The target was a clan AA aspartic protease from Archaea.

Target sequence: MGYVRVRGFIANPIDRNLKAELEFIVDTGAIYTVIPKNVAEELGLKELGRRKFKMADGSVVEFPVSEAYITINGEGVTSLVAIADERTPVLLGVTTLELLGLQVDPVSGKLVPLELMIL

Starting minibinder sequence: DVLAGMVILYVLFVLAALGRGNRAHARHKQRQLVALLREYRREYGDARMRADLREMVMMSGLTDGFTPAQARALYRSIMRDVN

Modelled complex:
């Protein structure tokens, strides 16, 4: 099974004219969406602070975090993103998926609406 | 600051659910947000909690397409629950 990939847009949440098209790797193991530093700088994203991330090997790494407007399949939300170096893959994380109301269908490998049953 | 990050995230969850018209999900996320805000108030004080929440709701609400009046109404609704 290969990686789930989706094209989308990322924009400055205040000035939507500052936008870029990206291909995201959908990563259900990533809490936050990850974007490259050069993209964050191009869009003028404001750093809100830094967050510690526990990596798979147990190490803790600290990254800047910002708000960004992310659009997938024509639907957009403001989401938190972690800002990493340009060599890091562009990831679409689980909090952004939930904000968009999406999940990965494990059979098809596609993004589908999240079923929200609250009883 | 982990607590501040969680508050921002849950503000975004409430706004996204309201934007989709899913009131039940929005209420669920708002209850979780209220619990986080009570913790925030204990840690940083009432004045800072109110100021930070107001900024988060107004800024993120406007970026998600809510009017200022809608954002203010949400802020008031959250504060009623916190009190």
């Amino acid at each position: 099974m290969g990686y789930v990939r989706v094209r989308g847009f990322i924009a400055n949440p205040i000035d939507r004219n500052l936008k870029a098209e990206l291909e995201f790797i959908v990563d259900t193991g990533a809490i936050y969406t990850v974007i490259p530093k050069n993209v964050a700088e191009e869009l003028g994203l404001k750093e809100l602070g830094r967050r510690k991330f526990k990596m798979a090997d147990g190490s803790v790494v600290e990254f800047p975090v910002s708000e960004a407007y992310i659009t997938i399949n024509g639907e957009g939300v403001t989401s938190l993103v972690a800002i990493a170096d340009e060599r890091t893959p562009v990831l679409l994380g689980v909090t952004t998926l939930e904000l968009l109301g999406l999940q990965v269908d494990p059979v098809s490998g596609k993004l589908v609406p999240l079923e929200l049953m609250i009883l | 600051d982990v607590l501040a990050g969680m508050v921002i995230l849950y503000v975004l969850f409430v706004l996204a659910a309201l934007g989709r018209g899913n009131r039940a999900h929005a209420r669920h996320k708002q209850r979780q947000l209220v619990a986080l805000l009570r913790e925030y108030r204990r840690e940083y004080g009432d004045a800072r909690m109110r100021a930070d929440l107001r900024e988060m709701v107004m800024m993120s609400g406007l970026t998600d397409g809510f009017t200022p009046a809608q954002a203010r109404a949400l802020y008031r609704s959250i504060m009623r629950d916190v009190n």

All structures and effects on binding described here were computed rather than measured.

## Variant 1: V2E and T63F

The predicted effect of V2E with T63F was to improve binding over the starting design. In binder helix 3, F63 kept the backbone hydrogen bond to target R16 and the contact with P13, and exchanged a hydrogen bond to T78 for packing against I14, E67 and T78. In helix 1, E2 grazed target R51, whereas V2 had made no stable contact, and binder L9 replaced I8 against target L80. Both changes were carried forward.

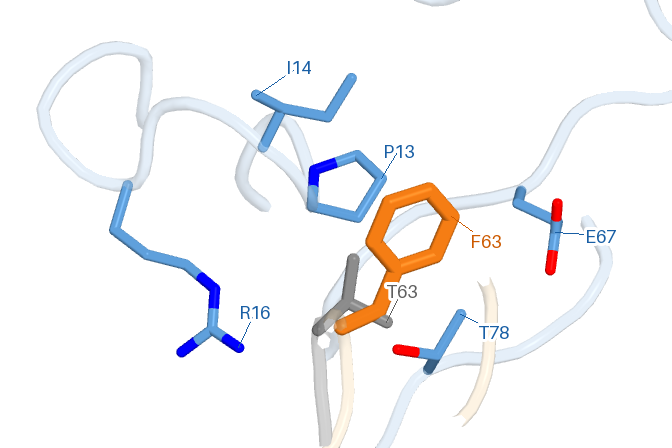
T63F is shown with the old side chain in gray, the new one in orange, and target P13, I14, R16, E67 and T78 in blue. Here and below, any dashes link polar atoms that lie close in one sampled model; the text follows the consensus of the predictions, so the two can differ.

## Variant 2: F63T

Carrying the reversion F63T, the binder was predicted to bind like the running best. Threonine gave up the ring's broader packing but recovered its hydrogen bond to target T78, apparently an even trade. This suggested that the preceding gain owed more to V2E, perhaps through attraction to the positively charged target R51. The running best kept F63.

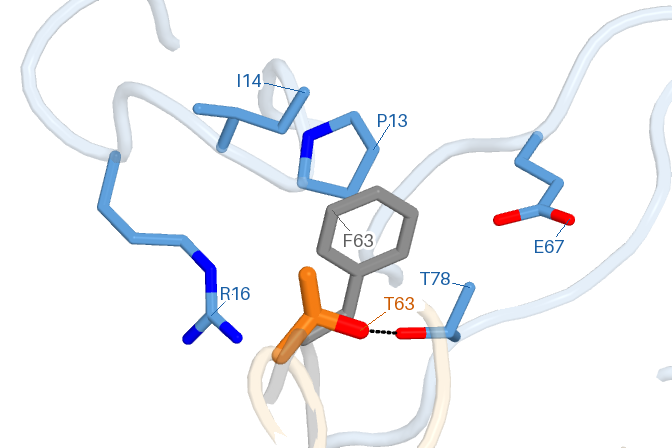
F63T is shown beside target P13, I14, R16, E67 and T78.

## Variant 3: F13Y, S60G and F63L

The variant with F13Y, S60G and F63L was predicted to lose affinity. In helix 1, Y13 gained a hydrogen bond to target E98 but lacked the contact F13 had made with target T95. In helix 3, G60 lost the serine's hydrogen bond to target E67, and L63 reached target P13 and I14 but no longer E67 or T78. Any of these losses could have contributed, and the changes were dropped.

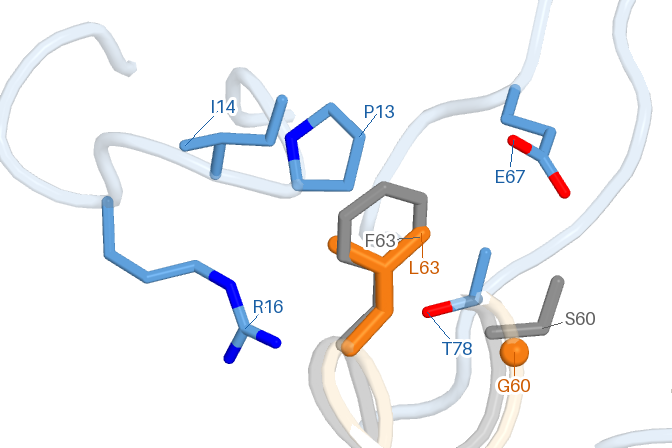
F63L and S60G are shown with target P13, I14, R16, E67 and T78.

## Variant 4: F13H and A16V

The F13H and A16V variant showed greatly reduced binding in the prediction and was set aside. It could not be placed reliably on the target, so its contacts were unknown. Binder F13 and A16 had both rested against target L99, where a more polar ring or a bulkier, branched side chain may have fitted poorly.

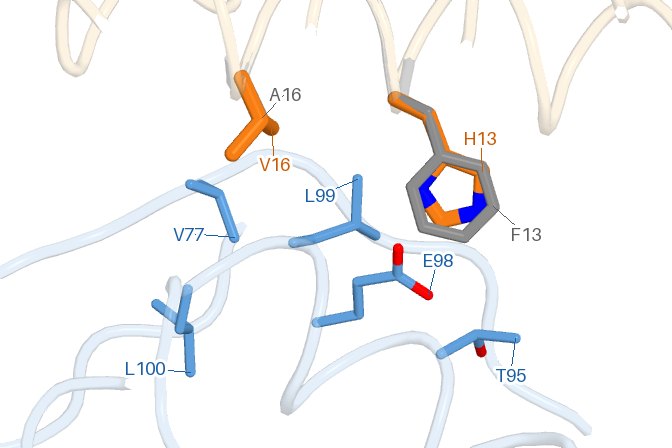
F13H and A16V are laid onto the earlier design's pose, near target V77, T95, E98, L99 and L100.

## Variant 5: L9N

The computed effect of L9N was to weaken binding sharply, and it was not kept. Binder L9, in helix 1, had packed against target L80 and T95, and the variant yielded no dependable binding geometry. A polar amide is costly to bury without hydrogen-bond partners, so this single change suggested that the site needed a nonpolar side chain.

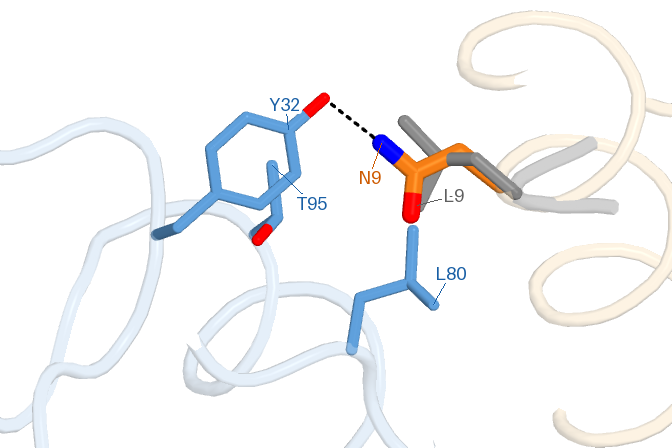
L9N is shown with target Y32, L80 and T95.

## Variant 6: L12A, F13Y and D64P

With L12A, F13Y and D64P, the binder was predicted to bind far worse than the running best, which was retained. The modelled complex was too uncertain to assign contacts. Binder L12 had lain along target strand residues T78, S79 and L80, and binder D64 had hydrogen-bonded to target T78. Alanine would cover less of that strand, proline could distort helix 3, and tyrosine added a hydroxyl at a packing site, but these effects could not be separated.

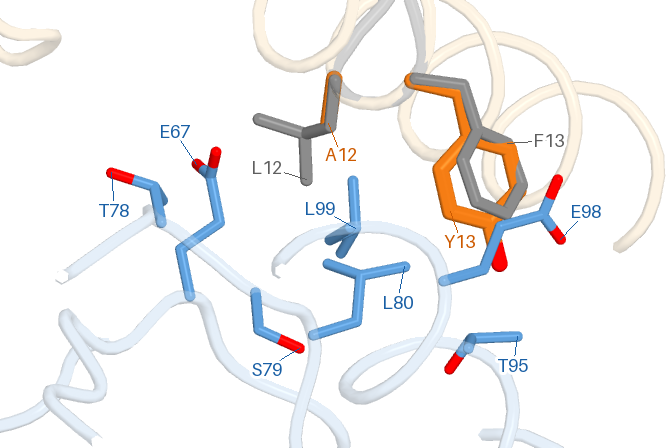
F13Y and L12A are overlaid on the earlier design's pose, with target E67, T78, S79, L80, T95, E98 and L99.

## Variant 7: M6D

The M6D variant was predicted to gain affinity and became the running best. Both methionine and aspartate at this helix 1 position only brushed target R51, so the contacts did not explain the gain. Attraction between carboxylate and arginine, which does not require close packing, was a plausible cause.

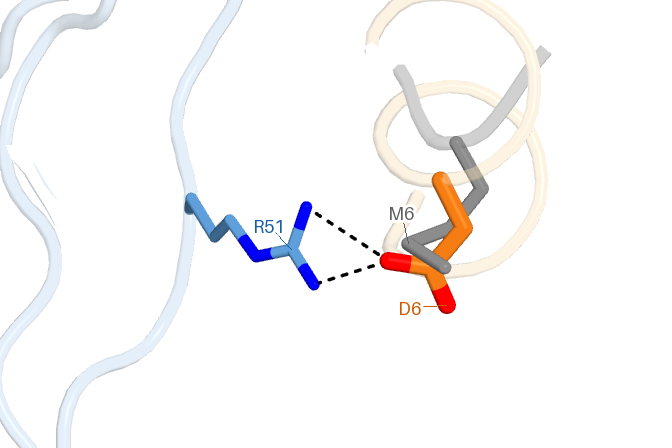
M6D is shown beside target R51.

## Variant 8: F13L, N22D and R23P

The variant combining F13L, N22D and R23P showed much weaker predicted binding and was discarded. The binder shifted on the target, and L13 retained contact with target E98 and L99 but not T95. In the binder loop, D22 lost the asparagine's marginal contact with target L116. Position 23 had no lasting contact before or after, although proline might have altered the start of helix 2. No one change could be held responsible.

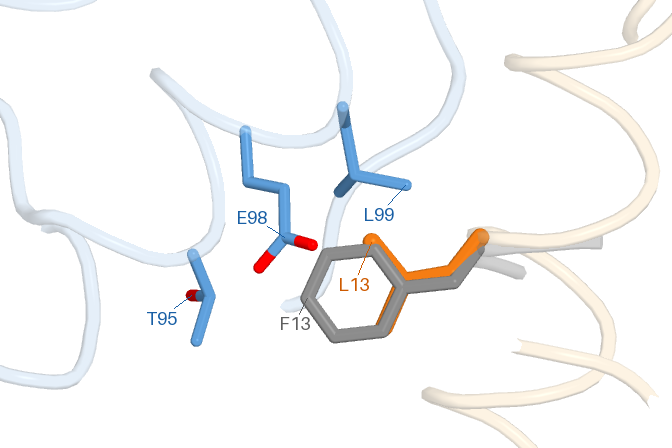
F13L is shown with target T95, E98 and L99.

## Variant 9: L9H, H25L and K29N

The joint effect of L9H, H25L and K29N was a large fall in predicted binding, and none was kept. No reliable placement of the binder emerged. The changes replaced the leucine against target L80 and T95, along with two helix 2 residues: H25, which had contacted target L116, and K29, which had formed a salt bridge with target E98. The result agreed with L9N, though it did not isolate position 9.

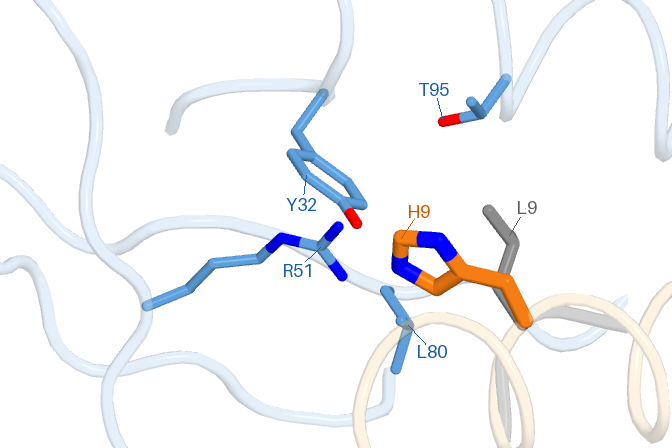
L9H is laid onto the earlier design's pose, near target Y32, R51, L80 and T95.

## Variant 10: G5L

Carrying G5L, the binder was predicted to bind far better than the running best. The helix 1 glycine had only skimmed target R51 and L80, whereas leucine packed against target strand residues L48, G49 and V65. Elsewhere, binder E2 gained a hydrogen bond to the target K52 backbone, binder H25 gained one to target E98, and binder R20 met target G101. Leucine probably buried unused hydrophobic surface and may also have steadied the helix. It was carried forward.

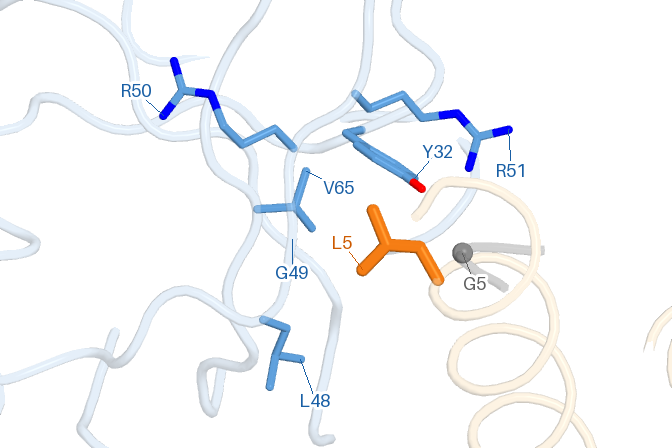
G5L is shown among target Y32, L48, G49, R50, R51 and V65.

## Variant 11: M59H, F63T and D64M

The variant with M59H, F63T and D64M, all in helix 3, was computed to gain affinity. Unlike the methionine it replaced, H59 engaged the target, packing against I14 and hydrogen-bonding to E67. M64 traded the aspartate's hydrogen bonds with target T78 for packing against V77 and T78, while binder T63 supplied its own hydrogen bond to that threonine. Binder H25 lost contact with target L116. F63T alone had been roughly neutral, which pointed to the other changes or to their combination with it. All three were adopted.

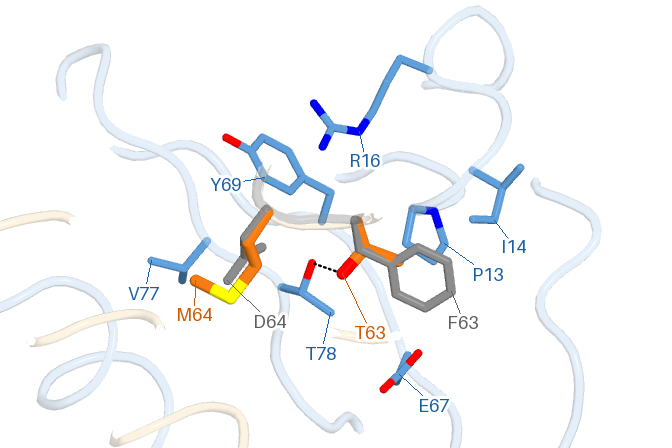
F63T and D64M are shown with target P13, I14, R16, E67, Y69, V77 and T78.

## Variant 12: M64R

The M64R variant showed reduced binding in the model, so M64 stayed. Arginine made only glancing contact with target G76 and V77, and neighboring binder T63 lost both its packing and its hydrogen bond with target T78. Methionine therefore seemed both to cover this strand and to help position its neighbor.

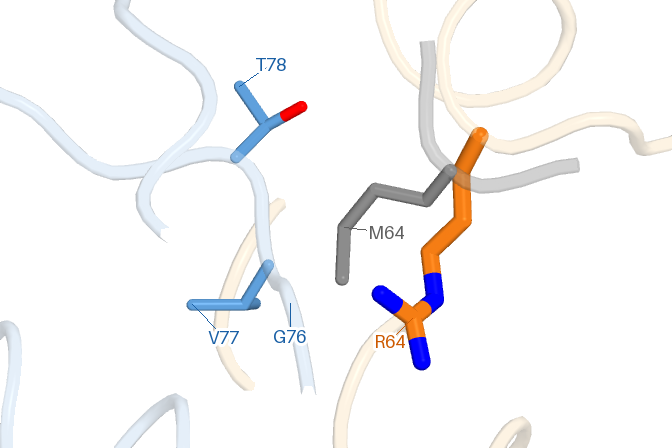
M64R is shown beside target G76, V77 and T78.

## Variant 13: D6Q, L12T and K29Y

The predicted effect of D6Q, L12T and K29Y was to reduce binding severely, and they were rejected. The variant's position on the target was uncertain. In the running best, binder D6 by now formed a salt bridge with target R51, as binder K29 did with target E98. Both binder charges were removed, and a shorter, polar residue replaced the leucine over target T78, S79 and L80, so lost ion pairs, lost packing or both may have mattered.

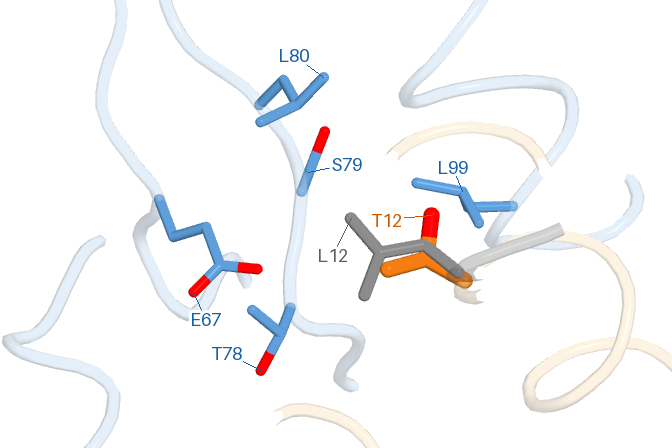
L12T is shown with target E67, T78, S79, L80 and L99.

## Variant 14: F13R

With F13R, the binder was predicted to bind worse than the running best. Arginine still lay against target E98 and L99 and added a salt bridge to E98, but it lost T95, as tyrosine and leucine had. The ion pair apparently did not compensate for the fit of the phenyl ring, and F13 was retained.

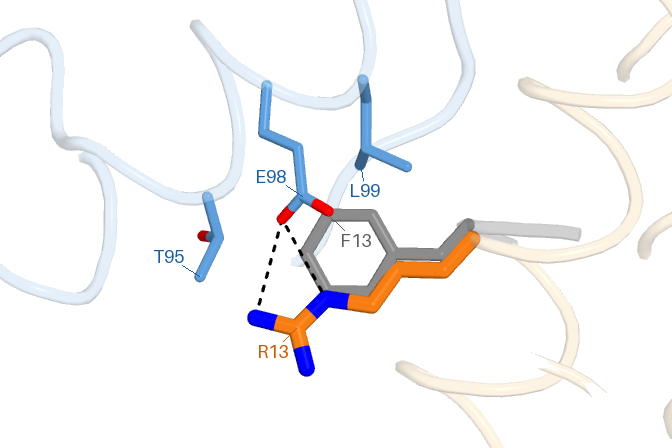
F13R is shown beside target T95, E98 and L99.

## Variant 15: E2G and F13A

The E2G and F13A variant was computed to lose affinity and was not adopted. G2 made a backbone hydrogen bond to target R51 but gave up the glutamate's packing there and its hydrogen bond to the target K52 backbone. A13 kept only a faint contact with target L99. Both changes removed interface side chains, and their shares of the loss were unresolved.

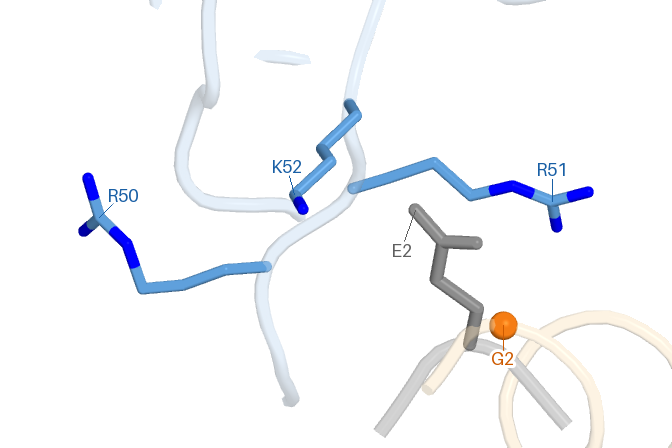
E2G is shown with target R50, R51 and K52.

## Variant 16: A35R, P68E and D81E

The variant carrying A35R, P68E and D81E showed essentially unchanged predicted binding. Position 35 in helix 2 and positions 68 and 81 in helix 4 had no persistent target contact before or after, which probably explained their tolerance. The running best was left as it was.

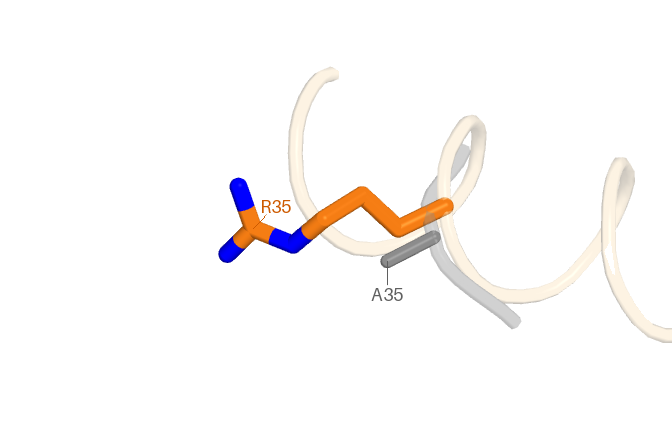
A35R is shown with no target residue close enough to be drawn.

## Overall best design and target preferences

The overall best was variant 11, predicted to bind far better than the start. It carried V2E, G5L, M6D, M59H and D64M, with position 63 back at threonine.

Final sequence: DELALDVILYVLFVLAALGRGNRAHARHKQRQLVALLREYRREYGDARMRADLREMVMHSGLTMGFTPAQARALYRSIMRDVN

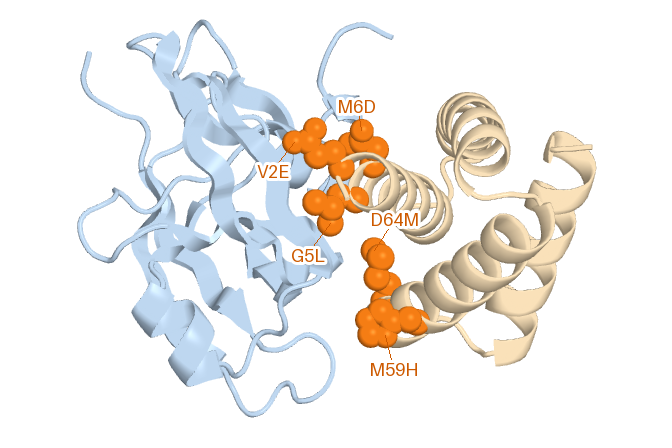
The whole final complex is shown with the target in pale blue, the binder in pale orange, and side chains that differ from the start as orange spheres.

The predictions favored a nonpolar face on binder helix 1: L5 against target L48, G49 and V65; L9 against target L80 and T95; L12 along target T78 to L80; and F13 against target T95, E98 and L99, with a small A16 beside it. Single changes supported L5, L9 and F13, whereas the evidence for L12 and A16 came from combined changes. Around this face, they favored acidic binder residues at positions 2 and 6 near target R51. Binder K29 paired with target E98 but was never tested alone.

In helix 3, the favored arrangement had binder H59 and S60 hydrogen-bonding to target E67 and binder M64 covering target V77 and T78. Threonine and phenylalanine had served about equally at position 63 when compared directly. The predictions disfavored polar residues at position 9, arginine at 13 or 64, and combinations that shortened L12 or F13.